# Questions for a Charged, Helical Surface

How does an antibody hold a surface that is mostly helix, studded with acids and bases, with only scattered greasy patches? Each charge wants an opposite partner, and each greasy patch wants something to cover it. The target is glutamyl-tRNA amidotransferase from Aeromonas, possibly one domain of it. Every structure and every binding effect below comes from computation; nothing was measured at the bench.

Target: MTELSLLARIKADLLTARKARQANVVSVLNPLVAEASAPGFNDGKRESTDAEVVKVINGFISGIDLCIEKSGGKANESQEFELSLLKQYLPELMPHEELNGIIDGIISKGGYSKISDMKSIMSDLSVHAGRFDGKAAGELVKKKLLGNK

Starting antibody, VH and VL: VH: EVQLQESGPSLVKPSQTLSLTCSVTGDSITSRDWSWIRKFPGNKLEYMGYIFYDGFTRYHPSLKSRISITRDTSKNQHYLQLSSVTTEDTATYYCANKNFTYWGEGTLVTVSA VL: DIVLTQSPATLSVTPGDSVSLSCRASQSVSYDLHWYQQKSHESPRLLIKYATQLQSGIPSRFSGSGSGTDFTLSINSVETEDFGMYFCQQGFPDPPTFGGGTKLEIK

Predicted complex (target, then binder):
Amino acid sequence: MTELSLLARIKADLLTARKARQANVVSVLNPLVAEASAPGFNDGKRESTDAEVVKVINGFISGIDLCIEKSGGKANESQEFELSLLKQYLPELMPHEELNGIIDGIISKGGYSKISDMKSIMSDLSVHAGRFDGKAAGELVKKKLLGNK
Amino acid sequence: EVQLQESGPSLVKPSQTLSLTCSVTGDSITSRDWSWIRKFPGNKLEYMGYIFYDGFTRYHPSLKSRISITRDTSKNQHYLQLSSVTTEDTATYYCANKNFTYWGEGTLVTVSA
Amino acid sequence: DIVLTQSPATLSVTPGDSVSLSCRASQSVSYDLHWYQQKSHESPRLLIKYATQLQSGIPSRFSGSGSGTDFTLSINSVETEDFGMYFCQQGFPDPPTFGGGTKLEIK
């Protein structure tokens, strides 16, 4: 028995929302299912993985955040609802101690020591995309690189 | 190894604000999303509200006018405030993560004159 | 809000019996239905997520079935540590809600 995939859960929730005539939920989940299905479909017509779906969800969130920023920085009620709904599907992030250890390992293995190495470190960290907050990870990497001096 | 512990007063008078703290050990509160749930006498469980790892909040509609969930990342704590309490708010209060897989021990709060 | 109705309210069994606990939703929740155990003086413990998926660390004697509005938690060969309260919970639509519980008593 395989676990229910994230995409399958979102599809099931969309169906539930349609039956319940929840137009505000449908308006968010319908385009999300379309975009989240594409990675797997375009790669041999398989189901998209949870990591691929999380990347799409984060893209939607980033798009909403940009709209909020461009219109004065305060989310309206519709945007707050959309963010709350999308964020519900995001998995928990890896424990801070695990992230810290992964970054230490990357820095050590690559011999990194300078702020100019940030791009390489973040690229190496990207194999764990969806399991860490990119901003928090970048701040942690900076702290480690500056602390080595 | 994530552990949660609720704390706060066990007795609150009607019309006051109920204030509780959830102290988290074993992980940073910025790594997870957290929730508050309460269990009334008679074993009825009620989801109260939610705080995401980035501080964004969502509340049960029936509580939205009275509830506030906040955090202090430097203390690794998040907080529940429920204003204008009545005896109907007497319950055991739990903090938990988003998926309800880690729960605190619970703290009984009695609202009585 | 989605009402989850659990039955029976109390179930008395002898260790070794196999039992089924029922949860009925007031409208379809698809597979978004989860089961918890709460023993006396303990916090709730997740047993089954998304109707059928056994949580890591939960004994295989527990299983879940159902979808839509009718859900069942099954315990094969009840053990003495299994007595306590059992709750179902739906995660969609918002807000999440819980059933009233079934008390499992060991005779």
């Amino acid at each position: 028995m395989t676990e229910l995939s994230l995409l399958a859960r979102i599809k099931a929730d969309l169906l539930t929302a349609r039956k319940a005539r929840q137009a505000n939920v449908v308006s968010v989940l319908n385009p999300l299912v379309a975009e989240a299905s594409a990675p797997g479909f375009n790669d041999g017509k398989r189901e998209s993985t949870d990591a691929e779906v999380v990347k799409v969800i984060n893209g939607f969130i980033s798009g909403i955040d940009l709209c909020i920023e461009k219109s004065g920085g305060k989310a309206n009620e519709s945007q707050e609802f959309e963010l709350s709904l999308l964020k519900q599907y995001l998995p928990e992030l890896m424990p801070h101690e695990e992230l810290n250890g992964i970054i230490d390992g990357i820095i050590s293995k690559g011999g990194y020591s300078k702020i100019s190495d940030m791009k390489s470190i973040m690229s190496d960290l990207s194999v764990h995309a969806g399991r860490f907050d990119g901003k928090a990870a970048g701040e942690l990497v900076k702290k480690k690189l500056l602390g080595n001096k | 190894e994530v552990q949660l512990q609720e704390s706060g007063p066990s007795l609150v008078k009607p019309s006051q604000t109920l204030s509780l703290t959830c102290s988290v050990t074993g992980d940073s509160i910025t790594s997870r999303d957290w929730s508050w749930i309460r269990k009334f006498p008679g074993n009825k469980l009620e989801y109260m509200g939610y705080i995401f790892y980035d501080g964004f909040t969502r509340y049960h509609p029936s509580l939205k006018s009275r509830i506030s969930i906040t955090r202090d990342t430097s203390k690794n704590q998040h907080y529940l405030q429920l204003s204008s309490v009545t005896t109907e708010d007497t319950a055991t209060y739990y903090c938990a993560n988003k998926n309800f897989t880690y729960w605190g021990e619970g703290t009984l709060v009695t609202v009585s004159a | 809000d989605i009402v989850l109705t659990q039955s029976p309210a109390t179930l008395s069994v002898t260790p070794g019996d196999s039992v089924s606990l029922s949860c009925r939703a007031s409208q379809s929740v698809s597979y978004d239905l989860h089961w918890y155990q709460q023993k006396s003086h303990e916090s709730p413990r997740l047993l089954i997520k998304y109707a059928t998926q056994l949580q890591s660390g939960i004994p295989s004697r527990f299983s879940g079935s159902g979808s839509g509005t009718d859900f069942t938690l099954s315990i094969n060969s009840v053990e003495t540590e299994d007595f306590g309260m059992y709750f179902c919970q739906q995660g969609f639509p918002d807000p999440p809600t819980f059933g009233g519980g079934t008390k499992l008593e060991i005779k």

Residues are numbered sequentially along each chain. In the starting model, VH lies over target Glu80 to Pro95, while VL covers the stretch around target Arg9, Asp13 and Thr16. A mutation is kept only if its mutant is predicted to beat the best design so far.

## 1. VL tyrosine 31 to leucine and phenylalanine 92 to threonine

Problem: Tyr31 sits in CDR-L1 and Phe92 in CDR-L3. Can VL give up both rings?

Solution: The mutant is predicted to bind much more weakly, so the start remains the best design so far. Phe92 had packed on target Asp13, Thr16 and Val25, while Tyr31 only grazed Leu4. The mutant has no reliable modelled placement. Threonine is probably too small to replace the ring, though the two mutations are not separated.

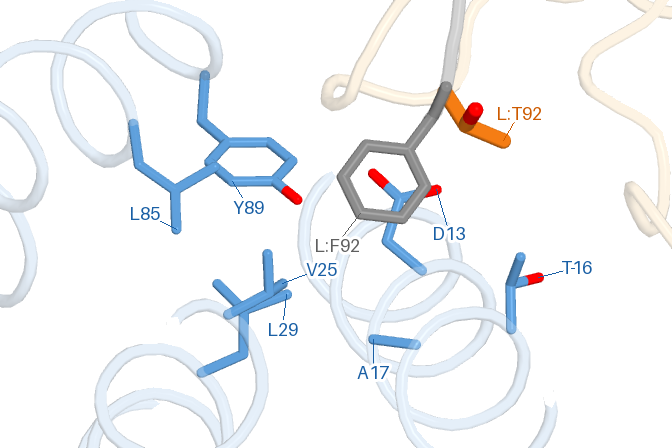
VL phenylalanine 92 to threonine near target Asp13, Thr16 and Val25; old side chain gray, new one orange, target residues blue. In every panel, a dashed line is a polar contact in that particular model; the discussion ignores those that don't recur across predictions.

## 2. VH arginine 32 to leucine and phenylalanine 56 to aspartate

Problem: Arg32 is in CDR-H1 and Phe56 in CDR-H2. What if one loses its charge and the other gains one?

Solution: Binding is predicted to be far weaker, and neither mutation is kept. Arg32 had formed a salt bridge with target Glu92; Phe56 had packed on Glu80, Leu83, Ser84 and Lys87. No dependable pose replaces these contacts. Leucine cannot pair with an acid, which may be part of the reason.

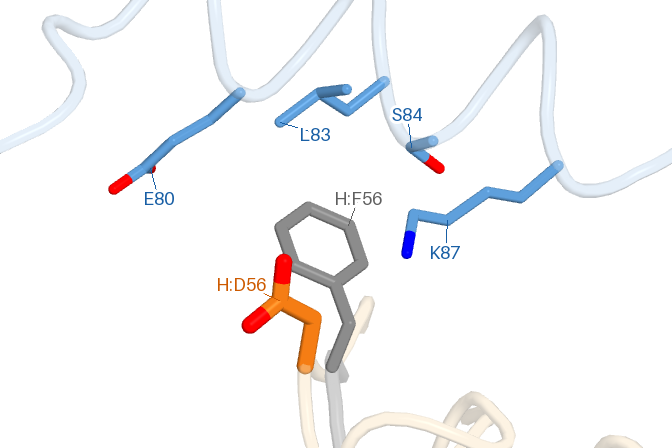
VH phenylalanine 56 to aspartate, laid onto the earlier pose, with target Glu80, Leu83, Ser84 and Lys87.

## 3. VH arginine 32 to methionine and lysine 98 to tyrosine

Problem: Methionine is long and flexible, like arginine, but uncharged. Can it serve at 32 while CDR-H3 swaps Lys98 for a ring?

Solution: This mutant, too, is predicted to bind much more weakly, and the best design so far stands. Arg32's salt bridge with target Glu92 is at stake again, as are Lys98's hydrogen bonds to the backbone of Lys87, Gln88 and Leu90. The new pose is too uncertain to read. Both mutations remove a positive charge, a plausible shared fault.

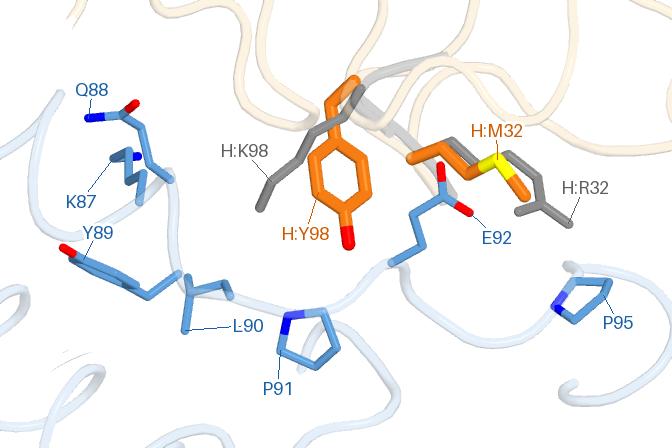
VH lysine 98 to tyrosine and arginine 32 to methionine, laid onto the earlier pose, with target Lys87, Gln88, Leu90 and Glu92.

## 4. VH serine 31 to asparagine and phenylalanine 52 to glutamate

Problem: Ser31, in CDR-H1, meets target Leu93 backbone to backbone. Phe52, in CDR-H2, packs on Ser84 and Lys87. Might an acid near that lysine do better than a ring?

Solution: No: a much weaker binder is predicted, and the mutant is dropped. Its placement is not trustworthy, so no new contact with Lys87 can be claimed. Loss of the aromatic ring may matter more than the added charge, but asparagine 31 changed at the same time.

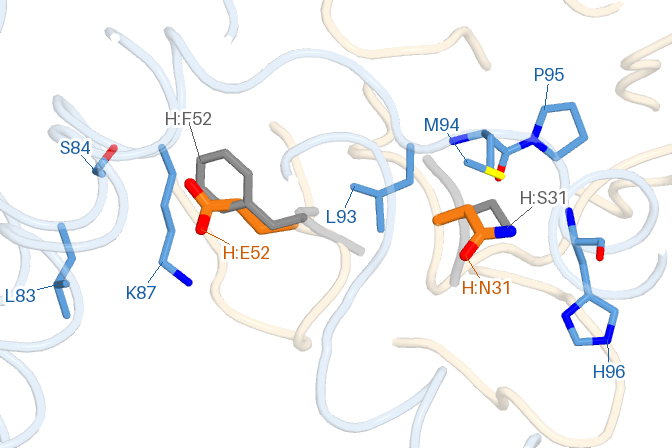
VH serine 31 to asparagine and phenylalanine 52 to glutamate, laid onto the earlier pose, with target Ser84, Lys87 and Leu93.

## 5. VH asparagine 97 to phenylalanine and VL tyrosine 50 to proline

Problem: Asn97 in CDR-H3 hydrogen-bonds to target Glu92, and Tyr50 in CDR-L2 packs on Arg9. Can a ring replace the first and a proline the second?

Solution: The pair is predicted to weaken binding greatly, leaving the best design so far unchanged. With no confident arrangement, the fate of both contacts is unknown. Phenylalanine's side chain cannot hydrogen-bond to Glu92, a likely cost, but the shares of blame stay unresolved.

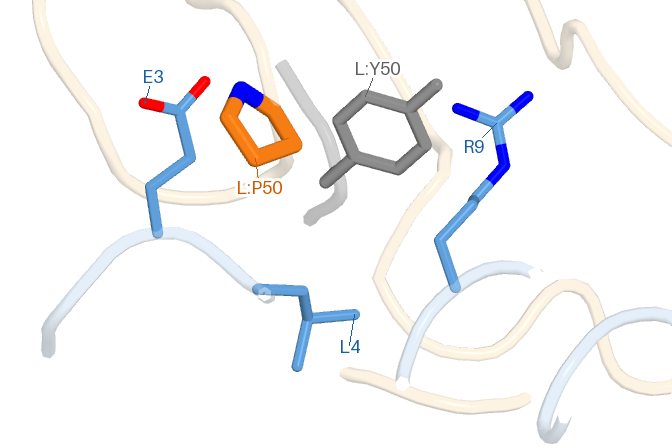
VL tyrosine 50 to proline, with target Glu3, Leu4 and Arg9.

## 6. VL phenylalanine 92 to tyrosine and proline 93 to leucine

Problem: Position 92 faces both greasy and polar neighbours. What happens if its ring stays but gains a hydroxyl, while neighbouring Pro93 becomes leucine?

Solution: The mutant is predicted to bind more tightly and becomes the best design so far. Tyr92 still packs on target Asp13 and Thr16, now touches Gln22 instead of Val25, and hydrogen-bonds to Gln22 and the backbone of Ala17. Leu93 makes only light contact. Nearby, VL Gln27 gains a hydrogen bond to Gln22, and VL Ser30 one to Asp13. A ring with a polar group seems to suit this mixed pocket, though leucine 93 may contribute.

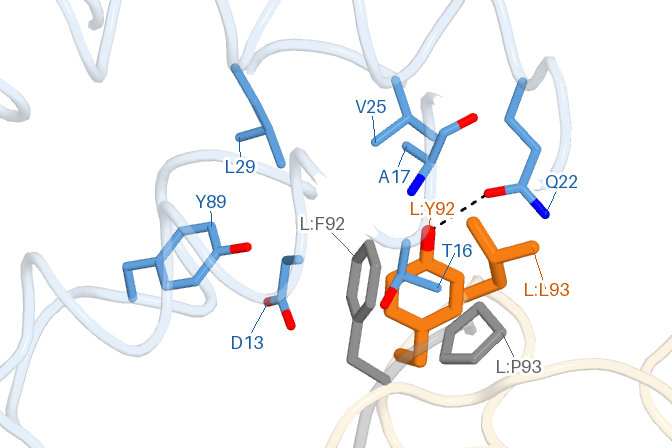
VL phenylalanine 92 to tyrosine and proline 93 to leucine, with target Asp13, Thr16, Ala17 and Gln22.

## 7. VH lysine 98 to histidine

Problem: Lys98 now touches target Lys87 and Gln88 only lightly. Would histidine do instead?

Solution: Predicted binding falls sharply, and lysine stays. The light contact hardly accounts for so large a drop, and the mutant's pose is unclear. Histidine is shorter and mostly uncharged at neutral pH; like tyrosine earlier, it lacks lysine's long, charged chain.

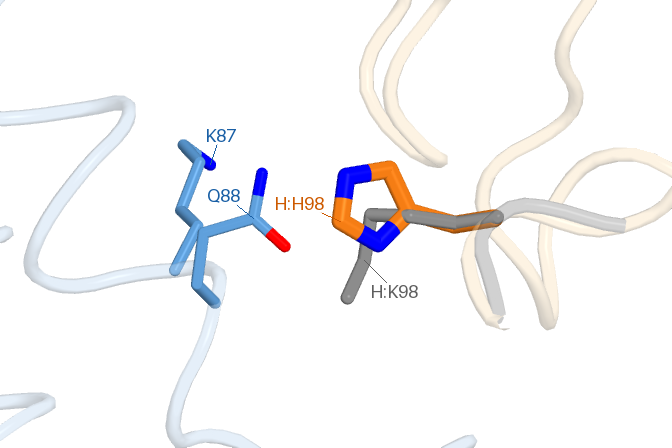
VH lysine 98 to histidine, laid onto the earlier pose, with target Lys87 and Gln88.

## 8. VL threonine 52 to tyrosine

Problem: Thr52, in CDR-L2, just reaches target Met1. Does a larger, aromatic side chain help?

Solution: Predicted binding is about the same, so the mutation is not carried forward. Tyr52 does pack on Met1, but the extra contact brings no clear gain. Perhaps the chain's end offers little to hold.

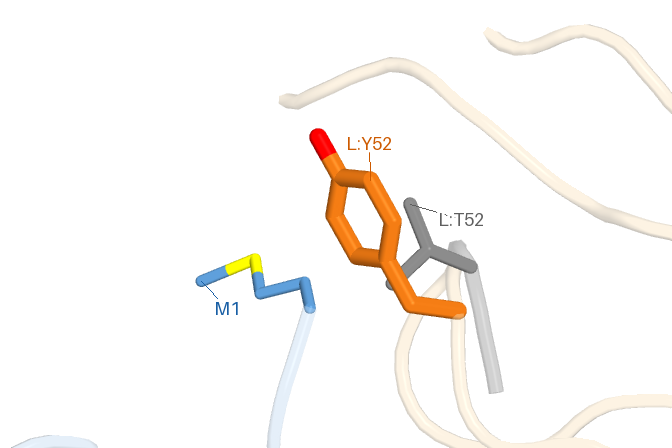
VL threonine 52 to tyrosine, with target Met1.

## 9. VL threonine 52 to isoleucine

Problem: If tyrosine is tolerated there, is greasy, branched isoleucine?

Solution: It is predicted to bind much more weakly, and threonine remains. Thr52 had only a faint contact with target Met1 to lose, and the mutant has no convincing pose. The contacts do not explain this result.

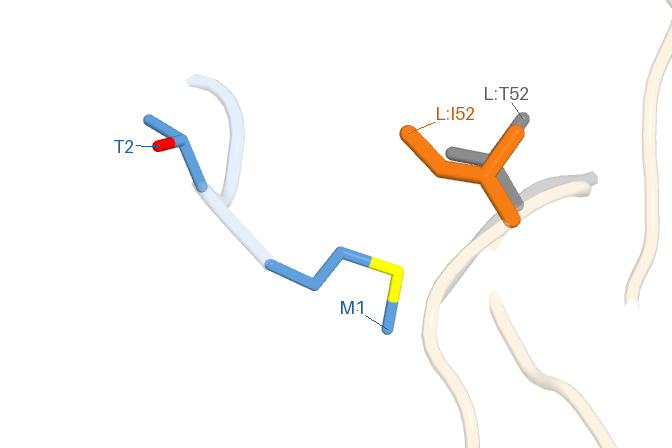
VL threonine 52 to isoleucine, laid onto the earlier pose, with target Met1 and Thr2.

## 10. VH phenylalanine 52 to methionine

Problem: Phe52 packs on target Lys87. Is greasiness enough here, or is the ring needed?

Solution: Methionine is predicted to weaken binding severely, so phenylalanine is retained. The mutant's position cannot be modelled with confidence. Methionine is greasy but not aromatic, and glutamate was neither; a need for the ring would fit both results.

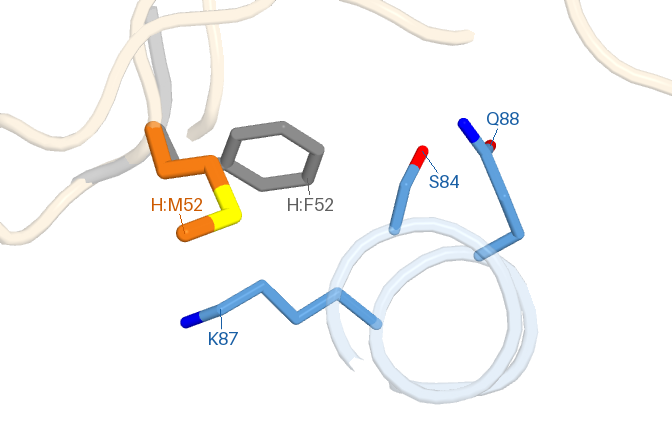
VH phenylalanine 52 to methionine, laid onto the earlier pose, with target Ser84, Lys87 and Gln88.

## 11. VH tyrosine 50 to threonine and VL serine 30 to lysine

Problem: Tyr50, in CDR-H2, packs on target Gln88. Ser30, in CDR-L1, hydrogen-bonds to Asp13 and packs on Thr16. Would a lysine beside that acid be an improvement?

Solution: The double mutant is predicted to bind far more weakly, and both mutations are discarded. No clear pose shows a lysine–Asp13 pairing. Lysine may be too bulky for serine's place, but threonine 50 is an equal suspect here.

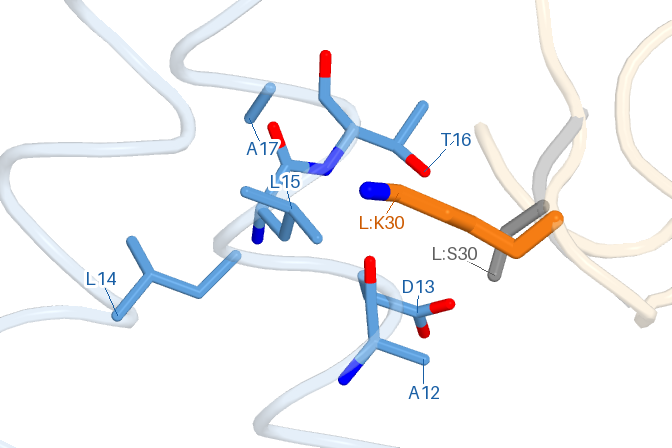
VL serine 30 to lysine, laid onto the earlier pose, with target Asp13 and Thr16.

## 12. VH serine 31 to arginine

Problem: Ser31 hydrogen-bonds to the backbone of target Met94 and pairs backbone to backbone with Leu93. Can a long, charged side chain fit instead?

Solution: Tighter binding is predicted, and arginine 31 joins the best design so far. It packs on Leu93 and keeps a hydrogen bond to the backbone of Met94. VH Asn97 now packs on Glu92, while VH Arg32 packs there less. Arginine's greater length probably gives the extra cover over Leu93.

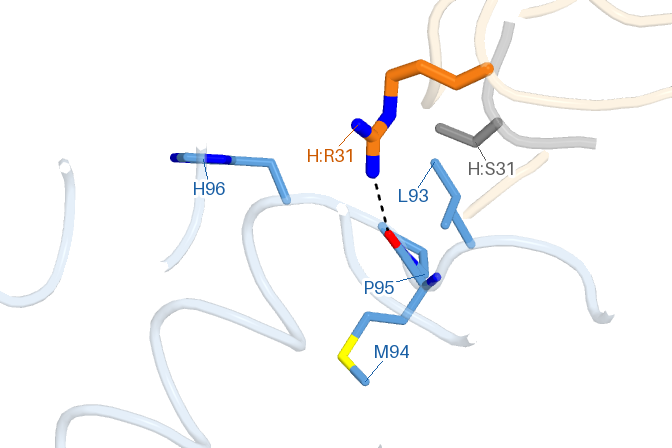
VH serine 31 to arginine, with target Leu93 and Met94.

## 13. VH tyrosine 50 to serine

Problem: Tyr50 now only brushes target Gln88. Does its ring still earn its place?

Solution: The change is predicted to be nearly neutral, and tyrosine stays. Ser50 has no lasting contact with the target, but VH Arg58 shifts its packing from Ser84 to Gln88, which may compensate.

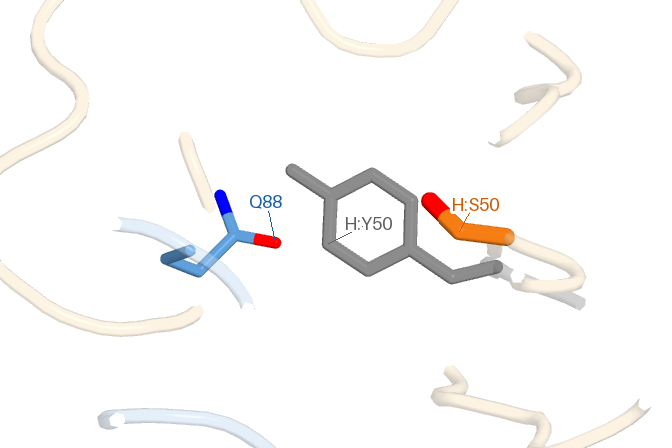
VH tyrosine 50 to serine, with target Gln88.

## 14. VH tyrosine 53 to tryptophan and VL serine 30 to lysine

Problem: Tyr53, in CDR-H2, lightly touches target Lys87. Can a bigger ring pay for another try at lysine 30?

Solution: Together they are predicted to bind much more weakly, and neither is kept. The antibody moves to a different pose: Trp53 packs on target Val127, His128, Ala129 and Arg131, while Lys30 loses Asp13 and Thr16 and only skims Glu80. Lysine's bulk may again be at fault, but the shared change leaves this open.

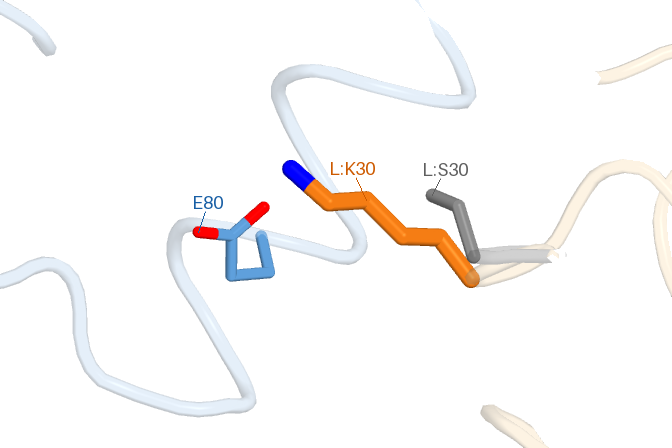
VL serine 30 to lysine, with the old binder laid onto the new pose, near target Glu80.

## 15. VH tyrosine 53 to lysine

Problem: What if position 53 carries a positive charge, although target Lys87 is close by?

Solution: The mutant is predicted to bind more tightly and is adopted. Yet Lys53 makes no steady contact with the target, so the contacts offer no explanation.

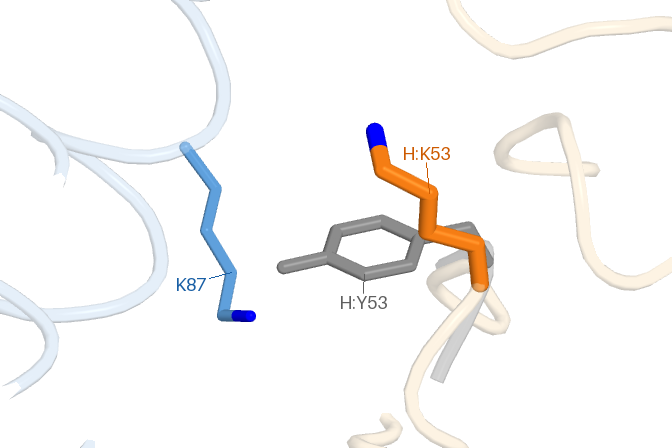
VH tyrosine 53 to lysine, with target Lys87.

## The overall best

This mutant is the best overall, and is predicted to bind much more tightly than the start. It carries VH arginine 31 and lysine 53, and VL tyrosine 92 and leucine 93.

Final antibody, VH and VL: VH: EVQLQESGPSLVKPSQTLSLTCSVTGDSITRRDWSWIRKFPGNKLEYMGYIFKDGFTRYHPSLKSRISITRDTSKNQHYLQLSSVTTEDTATYYCANKNFTYWGEGTLVTVSA VL: DIVLTQSPATLSVTPGDSVSLSCRASQSVSYDLHWYQQKSHESPRLLIKYATQLQSGIPSRFSGSGSGTDFTLSINSVETEDFGMYFCQQGYLDPPTFGGGTKLEIK

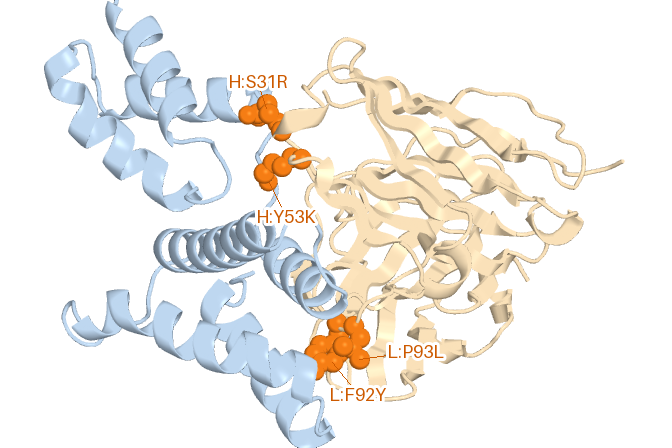
The whole final complex, target pale blue and binder pale orange, with side chains that differ from the start as orange spheres.

## What this target wants from a binder

The predictions favor positive charge opposite target Glu92: keep VH Arg32, whose uncharged replacements fail, though only in company. VH Lys98 should stay long and charged, since histidine fails alone. VH Phe52 should stay aromatic, since methionine also fails alone. VH Phe56 covers target Leu83 and Lys87, and aspartate there is a poor bet, though tested only in a pair.

Arginine suits VH 31 by itself. Lysine helps at VH 53 for reasons the model does not show. On VL, position 92 favors a ring with a hydroxyl, with leucine 93 sharing the credit, and position 30 seems to prefer small, polar serine to lysine. VH Tyr50 tolerates serine; VL Thr52 tolerates tyrosine but not isoleucine. VH Asn97 and VL Tyr50 are best left alone until each is tested separately.